The surface that this binder covers on ZapA, a cell division protein from Nitrospinaceae, has two parts. One is a mostly nonpolar helical face, lined with leucine, valine and alanine and ending at an arginine. The other is a neighboring stretch of strand and loop that offers aromatic rings, lysines and backbone groups able to form hydrogen bonds.

The target sequence is: MSQSSKIKIFGKTYTVKTPSGDIDPQELAEYVDNKMQELSTGSAKLSTLDLGVLTALNLAHELALVRQELATLKEDQESRQEEINQRVSSLVSQVKTGLA

The starting design, a 77-residue minibinder, is: PSRRERIERAYRRAKRRAALWLDEDDEDDEGVSAEDREFLLMFLSLVAFFSDVIEQGLDIPEALEIFYELWREDRAQ

Predicted structure:
Amino acid sequence: MSQSSKIKIFGKTYTVKTPSGDIDPQELAEYVDNKMQELSTGSAKLSTLDLGVLTALNLAHELALVRQELATLKEDQESRQEEINQRVSSLVSQVKTGLA
Amino acid sequence: PSRRERIERAYRRAKRRAALWLDEDDEDDEGVSAEDREFLLMFLSLVAFFSDVIEQGLDIPEALEIFYELWREDRAQ
């Protein structure tokens, strides 16, 4: 069940619904706020809209990197499973031949 | 689908996903203006949208221009 929470991002308070359970909305707000503040310090004269766009792009880039890493791990898991399957098939074949 | 169609689909998906975070009951959030709620909706939409755009290898400046076009159209209804 979702809950409504008040969070602060870059000095403004918002009401958001969060999925139940796993994620603390205050931790999400702090992460976003820290990212916005970091980018604001690095670029002196951004409007709020421009800072928001830049922050959104930065978060999306982080997500893309995580997704790429996840895809790599998934491929590695599939390769290990295929290796195991091949070894099992070879053992079964050896048993069948020895019984023949 | 064309490049523009893929960007439009990404926009619609992103906006739907972002809307799930927000209470549509605007009974009276005394600490939050309608303008601030709209900005949060746009921010969340942009995060999801850019993620989809990057994943599909689409041109980010072009995608952002189309995002703003669609956003303005939705506001005008």

The binder lays its second helix along the target's helical face, from Thr48 to Arg67, with its third helix alongside. The end of its first helix and the acidic loop that follows meet the target strand running from Lys12 to Lys17. Every structure and every effect on binding described here comes from computation, with nothing measured in an experiment. Each mutant makes one change to the incumbent, the best design so far, and is compared with it.

## Ser51 to Leu

With Ser51 changed to Leu in its second helix, the binder is predicted to bind far better. The serine makes a hydrogen bond to target Arg67. Leucine gives that up and settles against target Leu63, Ala64 and Arg67, while binder Ile54 gains contact with target His61 and binder Glu55 nestles against the same arginine. This patch is largely nonpolar, including the arginine's hydrocarbon stem, so leucine probably covers surface that serine leaves bare. The mutant becomes the incumbent.

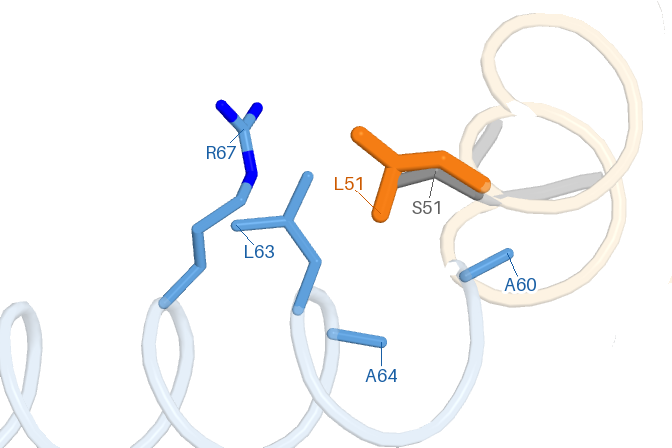
Ser51 to Leu, with the old side chain in gray, the new one in orange, and target Ala60, Leu63, Ala64 and Arg67 in blue. Dashes in these pictures mark polar contacts in a single prediction; some don't hold up in repeat predictions, and the text doesn't count them.

## Val32 to Phe

Changing Val32 to Phe in the binder's loop lowers predicted affinity. Either side chain rests against target Tyr14, but with phenylalanine, binder Asp29 loses its hydrogen bonds to target Thr15, and the backbone hydrogen bond between binder Asp36 and target Tyr14 disappears. The larger ring may push the loop out of alignment with the strand.

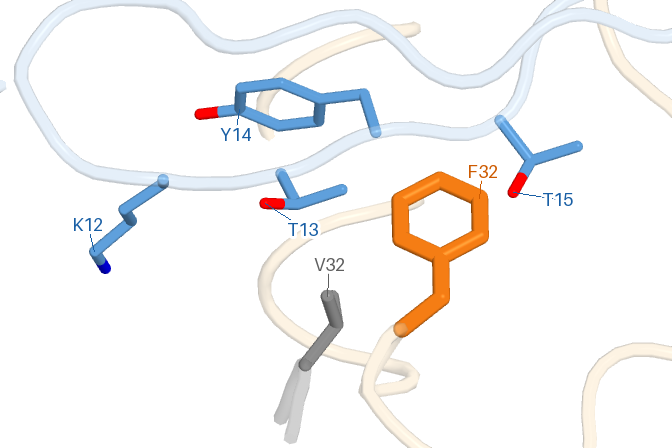
Binder Val32 to Phe, beside target Lys12, Thr13, Tyr14 and Thr15.

## Val32 to Ile

At the same binder position, Val32 to Ile ranks far lower than the incumbent. Isoleucine does not hold valine's contact with target Tyr14, and backbone-mediated hydrogen bonds to target Tyr14, Thr15 and Lys17 are lost. Both larger replacements suggest that space is tight, although the contacts do not explain why the smaller addition costs more.

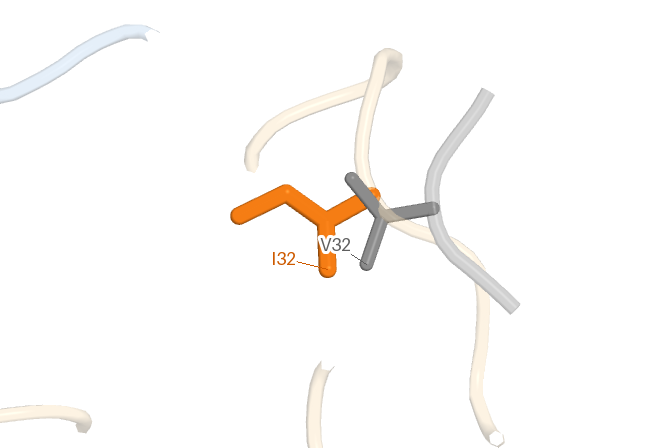
Binder Val32 to Ile, with the old binder laid onto the new pose.

## Leu51 to Phe

The modelled interface deteriorates sharply on changing binder Leu51 to Phe. The ring reaches the same target residues as leucine, Leu63, Ala64 and Arg67, but binder Glu55 no longer lies snugly against that arginine. Being nonpolar is apparently not enough here, and a broad, rigid ring may be the wrong shape for the patch.

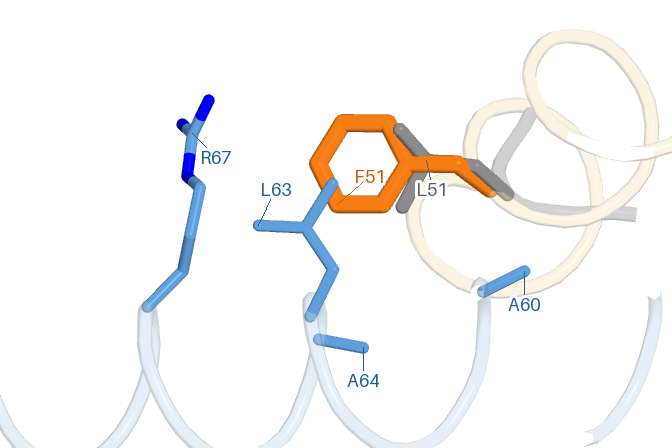
Leu51 to Phe, with target Ala60, Leu63, Ala64 and Arg67.

## Phe50 to Pro

Predicted affinity falls steeply when binder Phe50 changes to Pro. Phenylalanine covers target Val53, Ala56 and Leu57 in the middle of the helical face. The mutant cannot be placed reliably on the target, so its contacts are unknown. Proline removes the large ring and lacks the backbone NH that a helix uses for hydrogen bonding, and either could contribute.

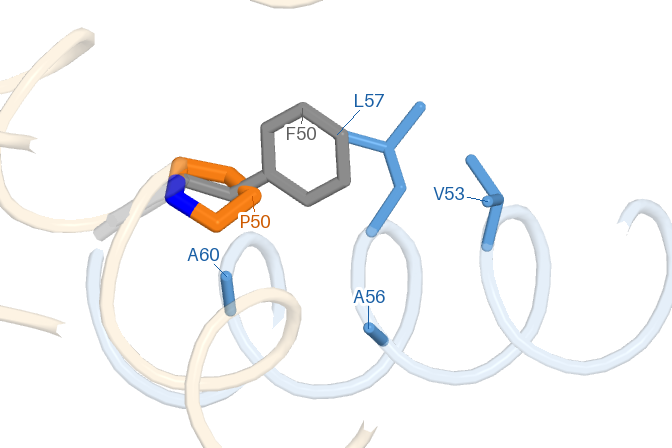
Phe50 to Pro, laid onto the earlier design's pose, with target Val53, Ala56, Leu57 and Ala60.

## Asp36 to Val

Asp36 to Val, near the start of the binder's second helix, is predicted to bind far worse. Aspartate forms a salt bridge with target Lys12 and shares a backbone hydrogen bond with target Tyr14, whereas valine only leans on the tyrosine. The binder shifts, bringing its Asp28 against target Lys17 but breaking hydrogen bonds to that lysine and to target Thr15. The charge pair plausibly helps hold the binder in register with the strand.

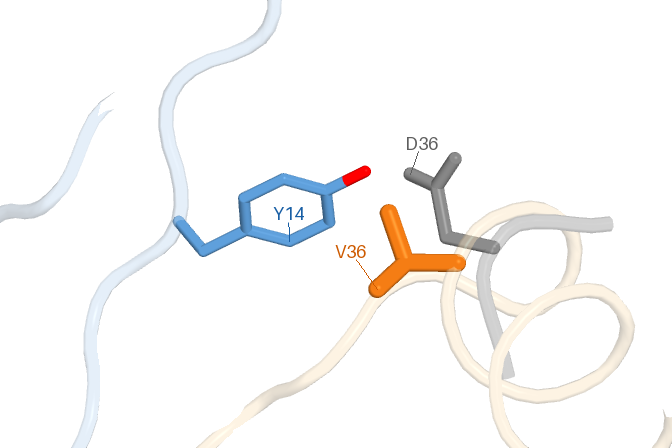
Asp36 to Val near target Tyr14, with the old binder laid onto the new pose.

## Leu64 to Tyr

In the binder's third helix, Leu64 to Tyr ranks lower. Both residues touch target Val53, yet with tyrosine, binder Phe39 parts from target Phe10, and hydrogen bonds to target Tyr14 and Thr15 are lost. Making room for the bulkier ring may disturb how the rest of the binder sits.

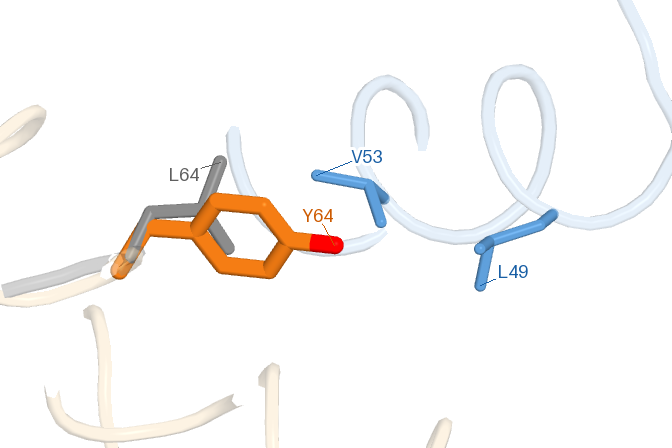
Leu64 to Tyr, next to target Leu49 and Val53.

## Leu20 to Asp

Predicted affinity is lower with Leu20 changed to Asp in the binder's first helix. Old and new residues only graze target Lys17, so the contacts do not explain the drop. A nearby lysine is no guarantee of a salt bridge, and none appears here.

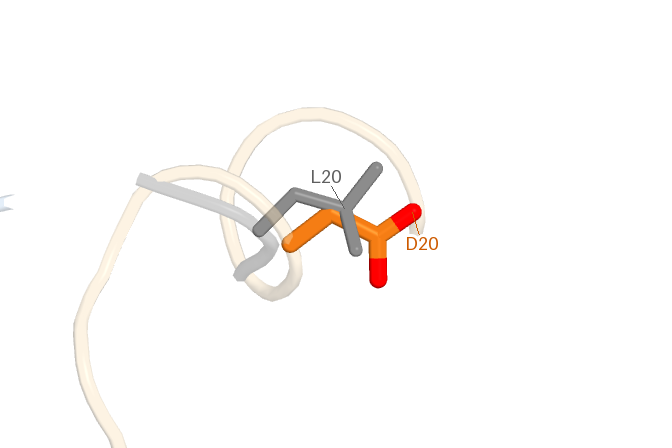
A close-up of Leu20 to Asp in the binder.

## Asp26 to Thr

Changing Asp26 to Thr in the binder's loop makes the modelled interface deteriorate. Aspartate brushes target Thr15, while threonine has no lasting contact with the target. The clearer losses are elsewhere, in the hydrogen bonds linking binder Asp29 to target Thr15 and binder Asp36 to target Tyr14. Threonine branches close to the backbone and may favor a different loop shape.

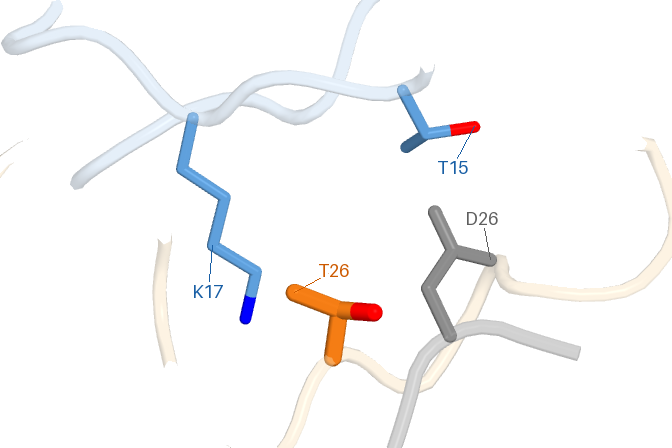
Asp26 to Thr, with target Thr15 and Lys17.

## Asp26 to His

Binder Asp26 to His leaves predicted affinity about the same, and the incumbent stays. Histidine also gives up the light touch on target Thr15, but the surrounding hydrogen bonds survive. This suggests that neither that touch nor the negative charge is essential, and that threonine's cost comes from its effect on the loop.

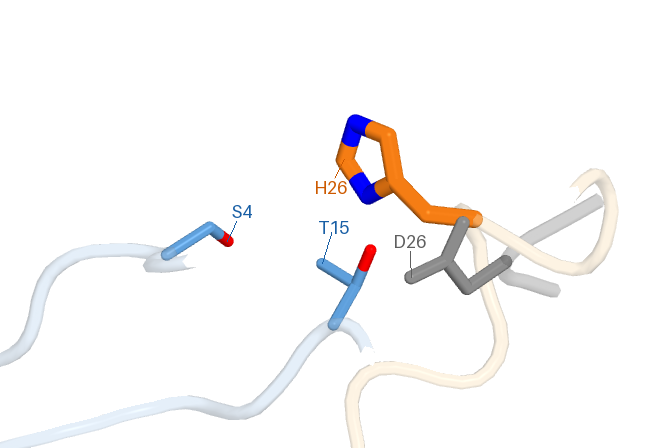
Asp26 to His, with target Ser4 and Thr15.

## Phe43 to Val

Phe43 to Val, in the binder's second helix, ranks far lower. Phenylalanine sits where the two parts of the target surface meet, touching target Phe10, Val32, Gly52, Thr55 and Ala56. Valine only skims the glycine and alanine. Binder Phe39 also loses target Phe10, and hydrogen bonds to target Tyr14 and Thr15 break. Small residues on the target helix likely leave a hollow that valine is too short to fill.

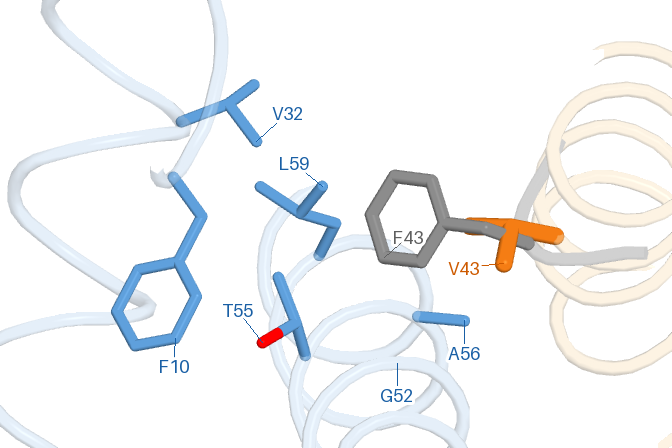
Phe43 to Val, among target Phe10, Val32, Gly52, Thr55, Ala56 and Leu59.

## Leu64 to Ala

The binder is predicted to bind much worse with its Leu64 changed to Ala. Leucine contacts target Val53, while the alanine mutant yields no trustworthy bound arrangement to inspect. Since tyrosine also ranks lower, a medium-sized nonpolar side chain seems to suit this position, perhaps supporting the binder's own helices as well as the interface.

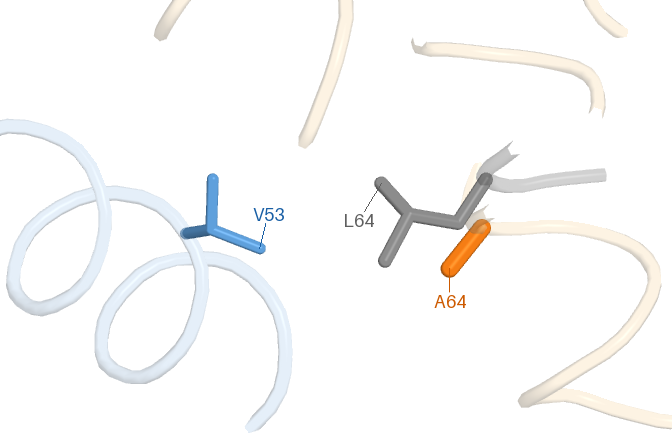
Leu64 to Ala, beside target Val53.

## Leu51 to Val

Predicted affinity falls when binder Leu51 changes to Val. The shorter side chain keeps target Leu63 and picks up Ala60, but no longer reaches target Ala64 or Arg67. Binder Glu55 again loses its close fit against the arginine. New contacts from binder Ile54 to target Ala64 and binder Asp36 to target Tyr14 do not compensate. Leucine appears to offer the reach that valine lacks without the bulk of phenylalanine.

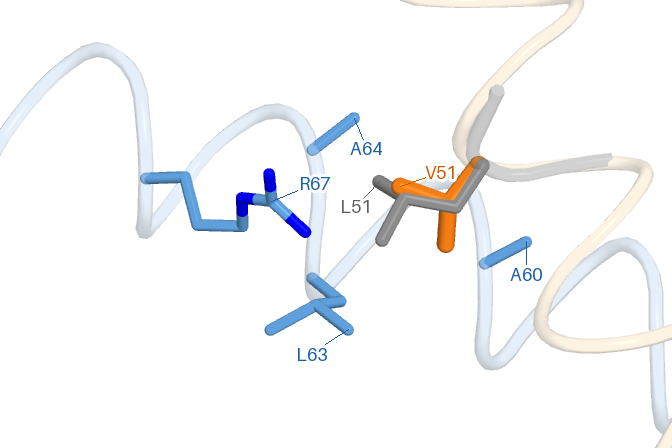
Leu51 to Val, facing target Ala60, Leu63, Ala64 and Arg67.

## Tyr68 to Gly

With Tyr68 changed to Gly in the binder's third helix, the design ranks lower. Tyrosine's glancing contacts with target Leu49 and Val53 vanish. Binder Asp36 gains contact with target Tyr14, but binder Asp29 loses its hydrogen bond to the backbone of target Thr15. Glycine is flexible and may loosen the helix, so the cost could be partly indirect.

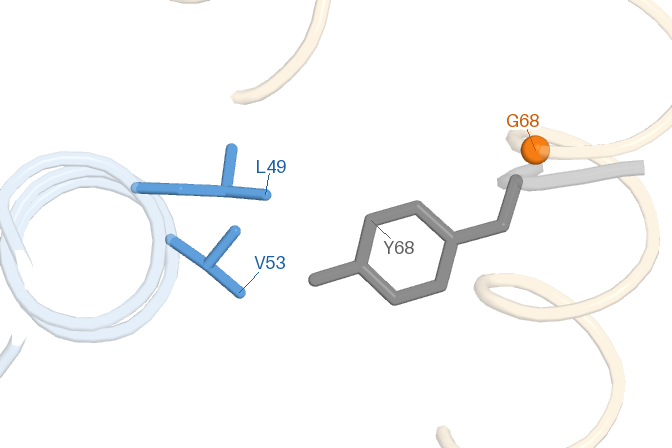
Tyr68 to Gly, with target Leu49 and Val53.

## Leu22 to Phe

The modelled interface improves on changing Leu22 to Phe in the binder's loop, and this mutant becomes the incumbent, keeping Leu51. Leucine lightly touches target Thr15 and Val16, and phenylalanine extends that faint contact to target Lys17. The ring may cover the strand a little more fully, but such marginal contacts give no firm explanation.

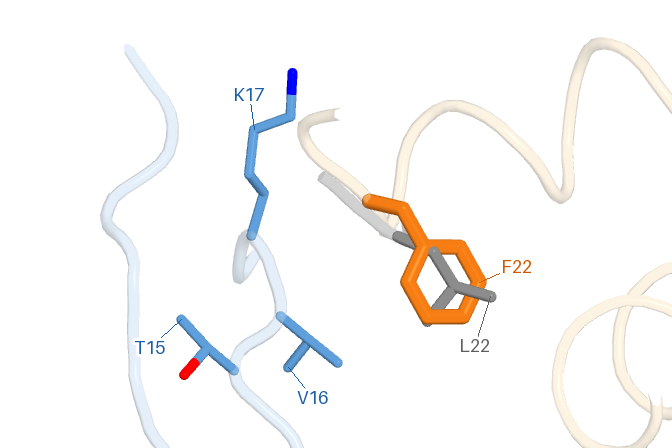
Leu22 to Phe, alongside target Thr15, Val16 and Lys17.

## Ala14 to Gly

Ala14 to Gly, in the binder's first helix, ranks about level with the new incumbent and is not kept. Neither residue engages the target consistently. Binder Phe43 loses its contact with target Gly52, with no evident cost.

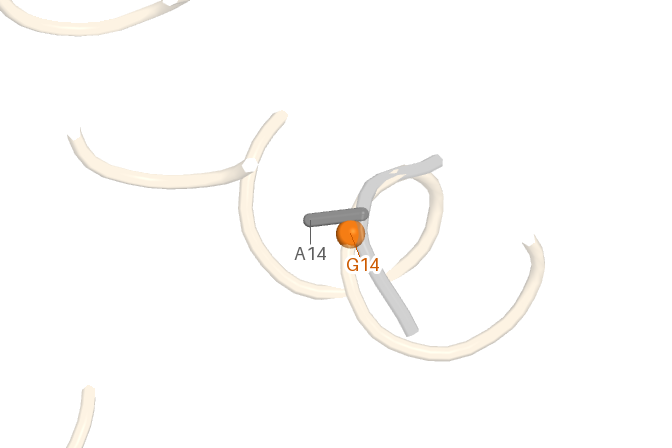
A close-up of Ala14 to Gly in the binder.

## Arg3 to Ala

Predicted affinity is essentially unchanged by binder Arg3 to Ala, so the incumbent stands. This position near the start of the first helix makes no persistent contact with the target in either form, which probably explains why its charge matters so little.

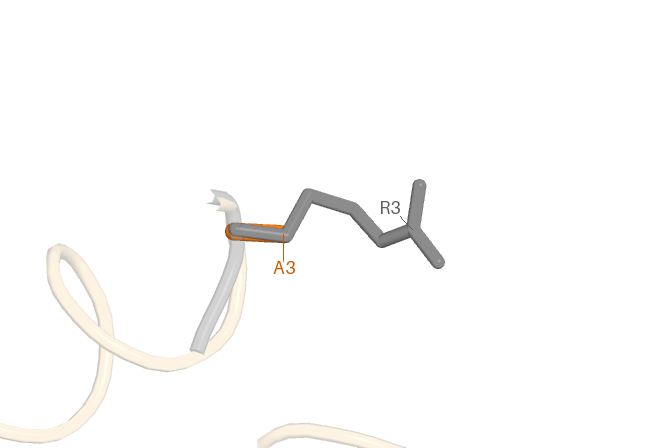
A close-up of Arg3 to Ala in the binder.

## Phe43 to Leu

Changing binder Phe43 to Leu gives a mutant predicted to bind worse. Of the ring's contacts with target Phe10, Val32, Gly52, Thr55 and Ala56, leucine retains only the glycine. In the loop, binder Asp29 loses its contact with target Tyr14 and its bond to the backbone of target Thr15, and binder Gly31 loses its hydrogen bond to target Lys12. Leucine, like valine, seems unable to fill the space that the ring occupies.

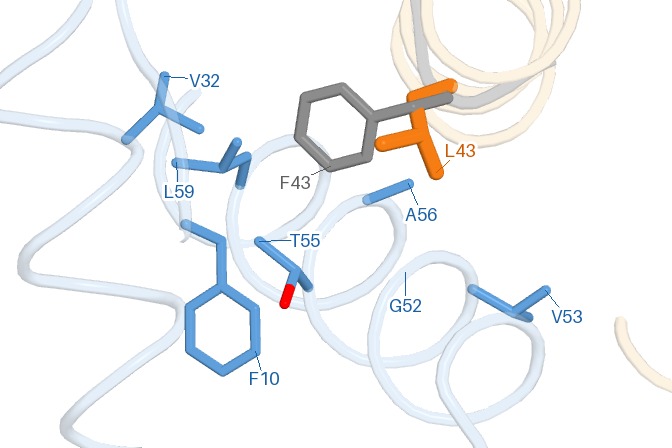
Phe43 to Leu, among target Phe10, Val32, Gly52, Val53, Thr55, Ala56 and Leu59.

## Leu40 to Thr

Predicted affinity is far lower with Leu40 changed to Thr in the binder's second helix. Leucine fits against target Ile9, Phe10 and Tyr14, while the smaller, more polar threonine reaches only the tyrosine. Binder Trp21 also loses target Val16 and its backbone pairing with target Lys17, and binder Asp29 comes away from target Tyr14. The nonpolar cluster probably helps anchor the binder along the strand.

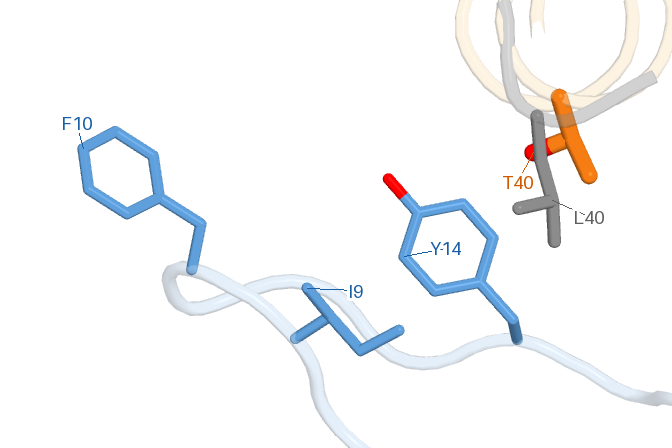
Leu40 to Thr, with target Ile9, Phe10 and Tyr14.

## The final design

The best design overall carries Ser51 to Leu and Leu22 to Phe. It ranks far higher than the start, and its interface is predicted with confidence.

Its sequence is: PSRRERIERAYRRAKRRAALWFDEDDEDDEGVSAEDREFLLMFLSLVAFFLDVIEQGLDIPEALEIFYELWREDRAQ

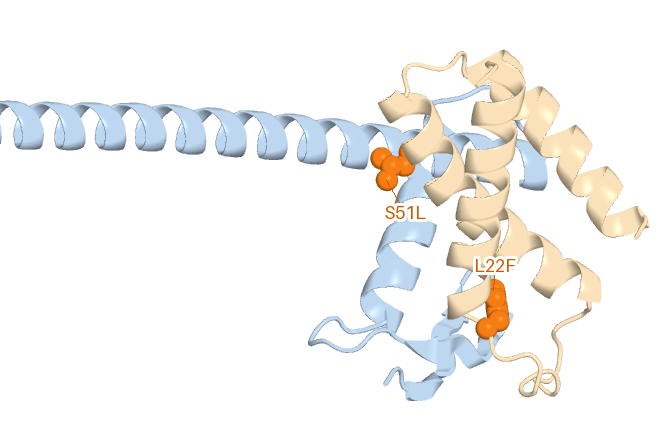
The whole final complex, with the target in pale blue, the binder in pale orange, and the side chains from Ser51 to Leu and Leu22 to Phe as orange spheres.

## What ZapA wants from a binder

Along the helical face, the predictions favor nonpolar side chains sized to each site. On the binder, that means phenylalanine at 43 over target Gly52 and Ala56, phenylalanine at 50 across target Val53 and Leu57, and leucine at 51 against target Leu63, Ala64 and Arg67. Binder Glu55 forms a salt bridge with that arginine, and binder Leu64 meets target Val53.

Along the strand, they favor binder Leu40 against target Ile9, Phe10 and Tyr14, binder Asp36 paired with target Lys12, a compact valine at binder position 32 and phenylalanine at 22. Hydrogen bonds from binder Trp21, Asp29 and Asp36 look worth preserving, since many lower-ranked mutants lose some of them.

The predictions argue against shrinking binder positions 40, 43, 51 or 64, enlarging 32, 51 or 64 beyond these residues, and trading the acid at 36 for valine. They also disfavor proline at 50, glycine at 68, aspartate at 20 and threonine at 26, so even positions at the fringe of the modelled interface need care.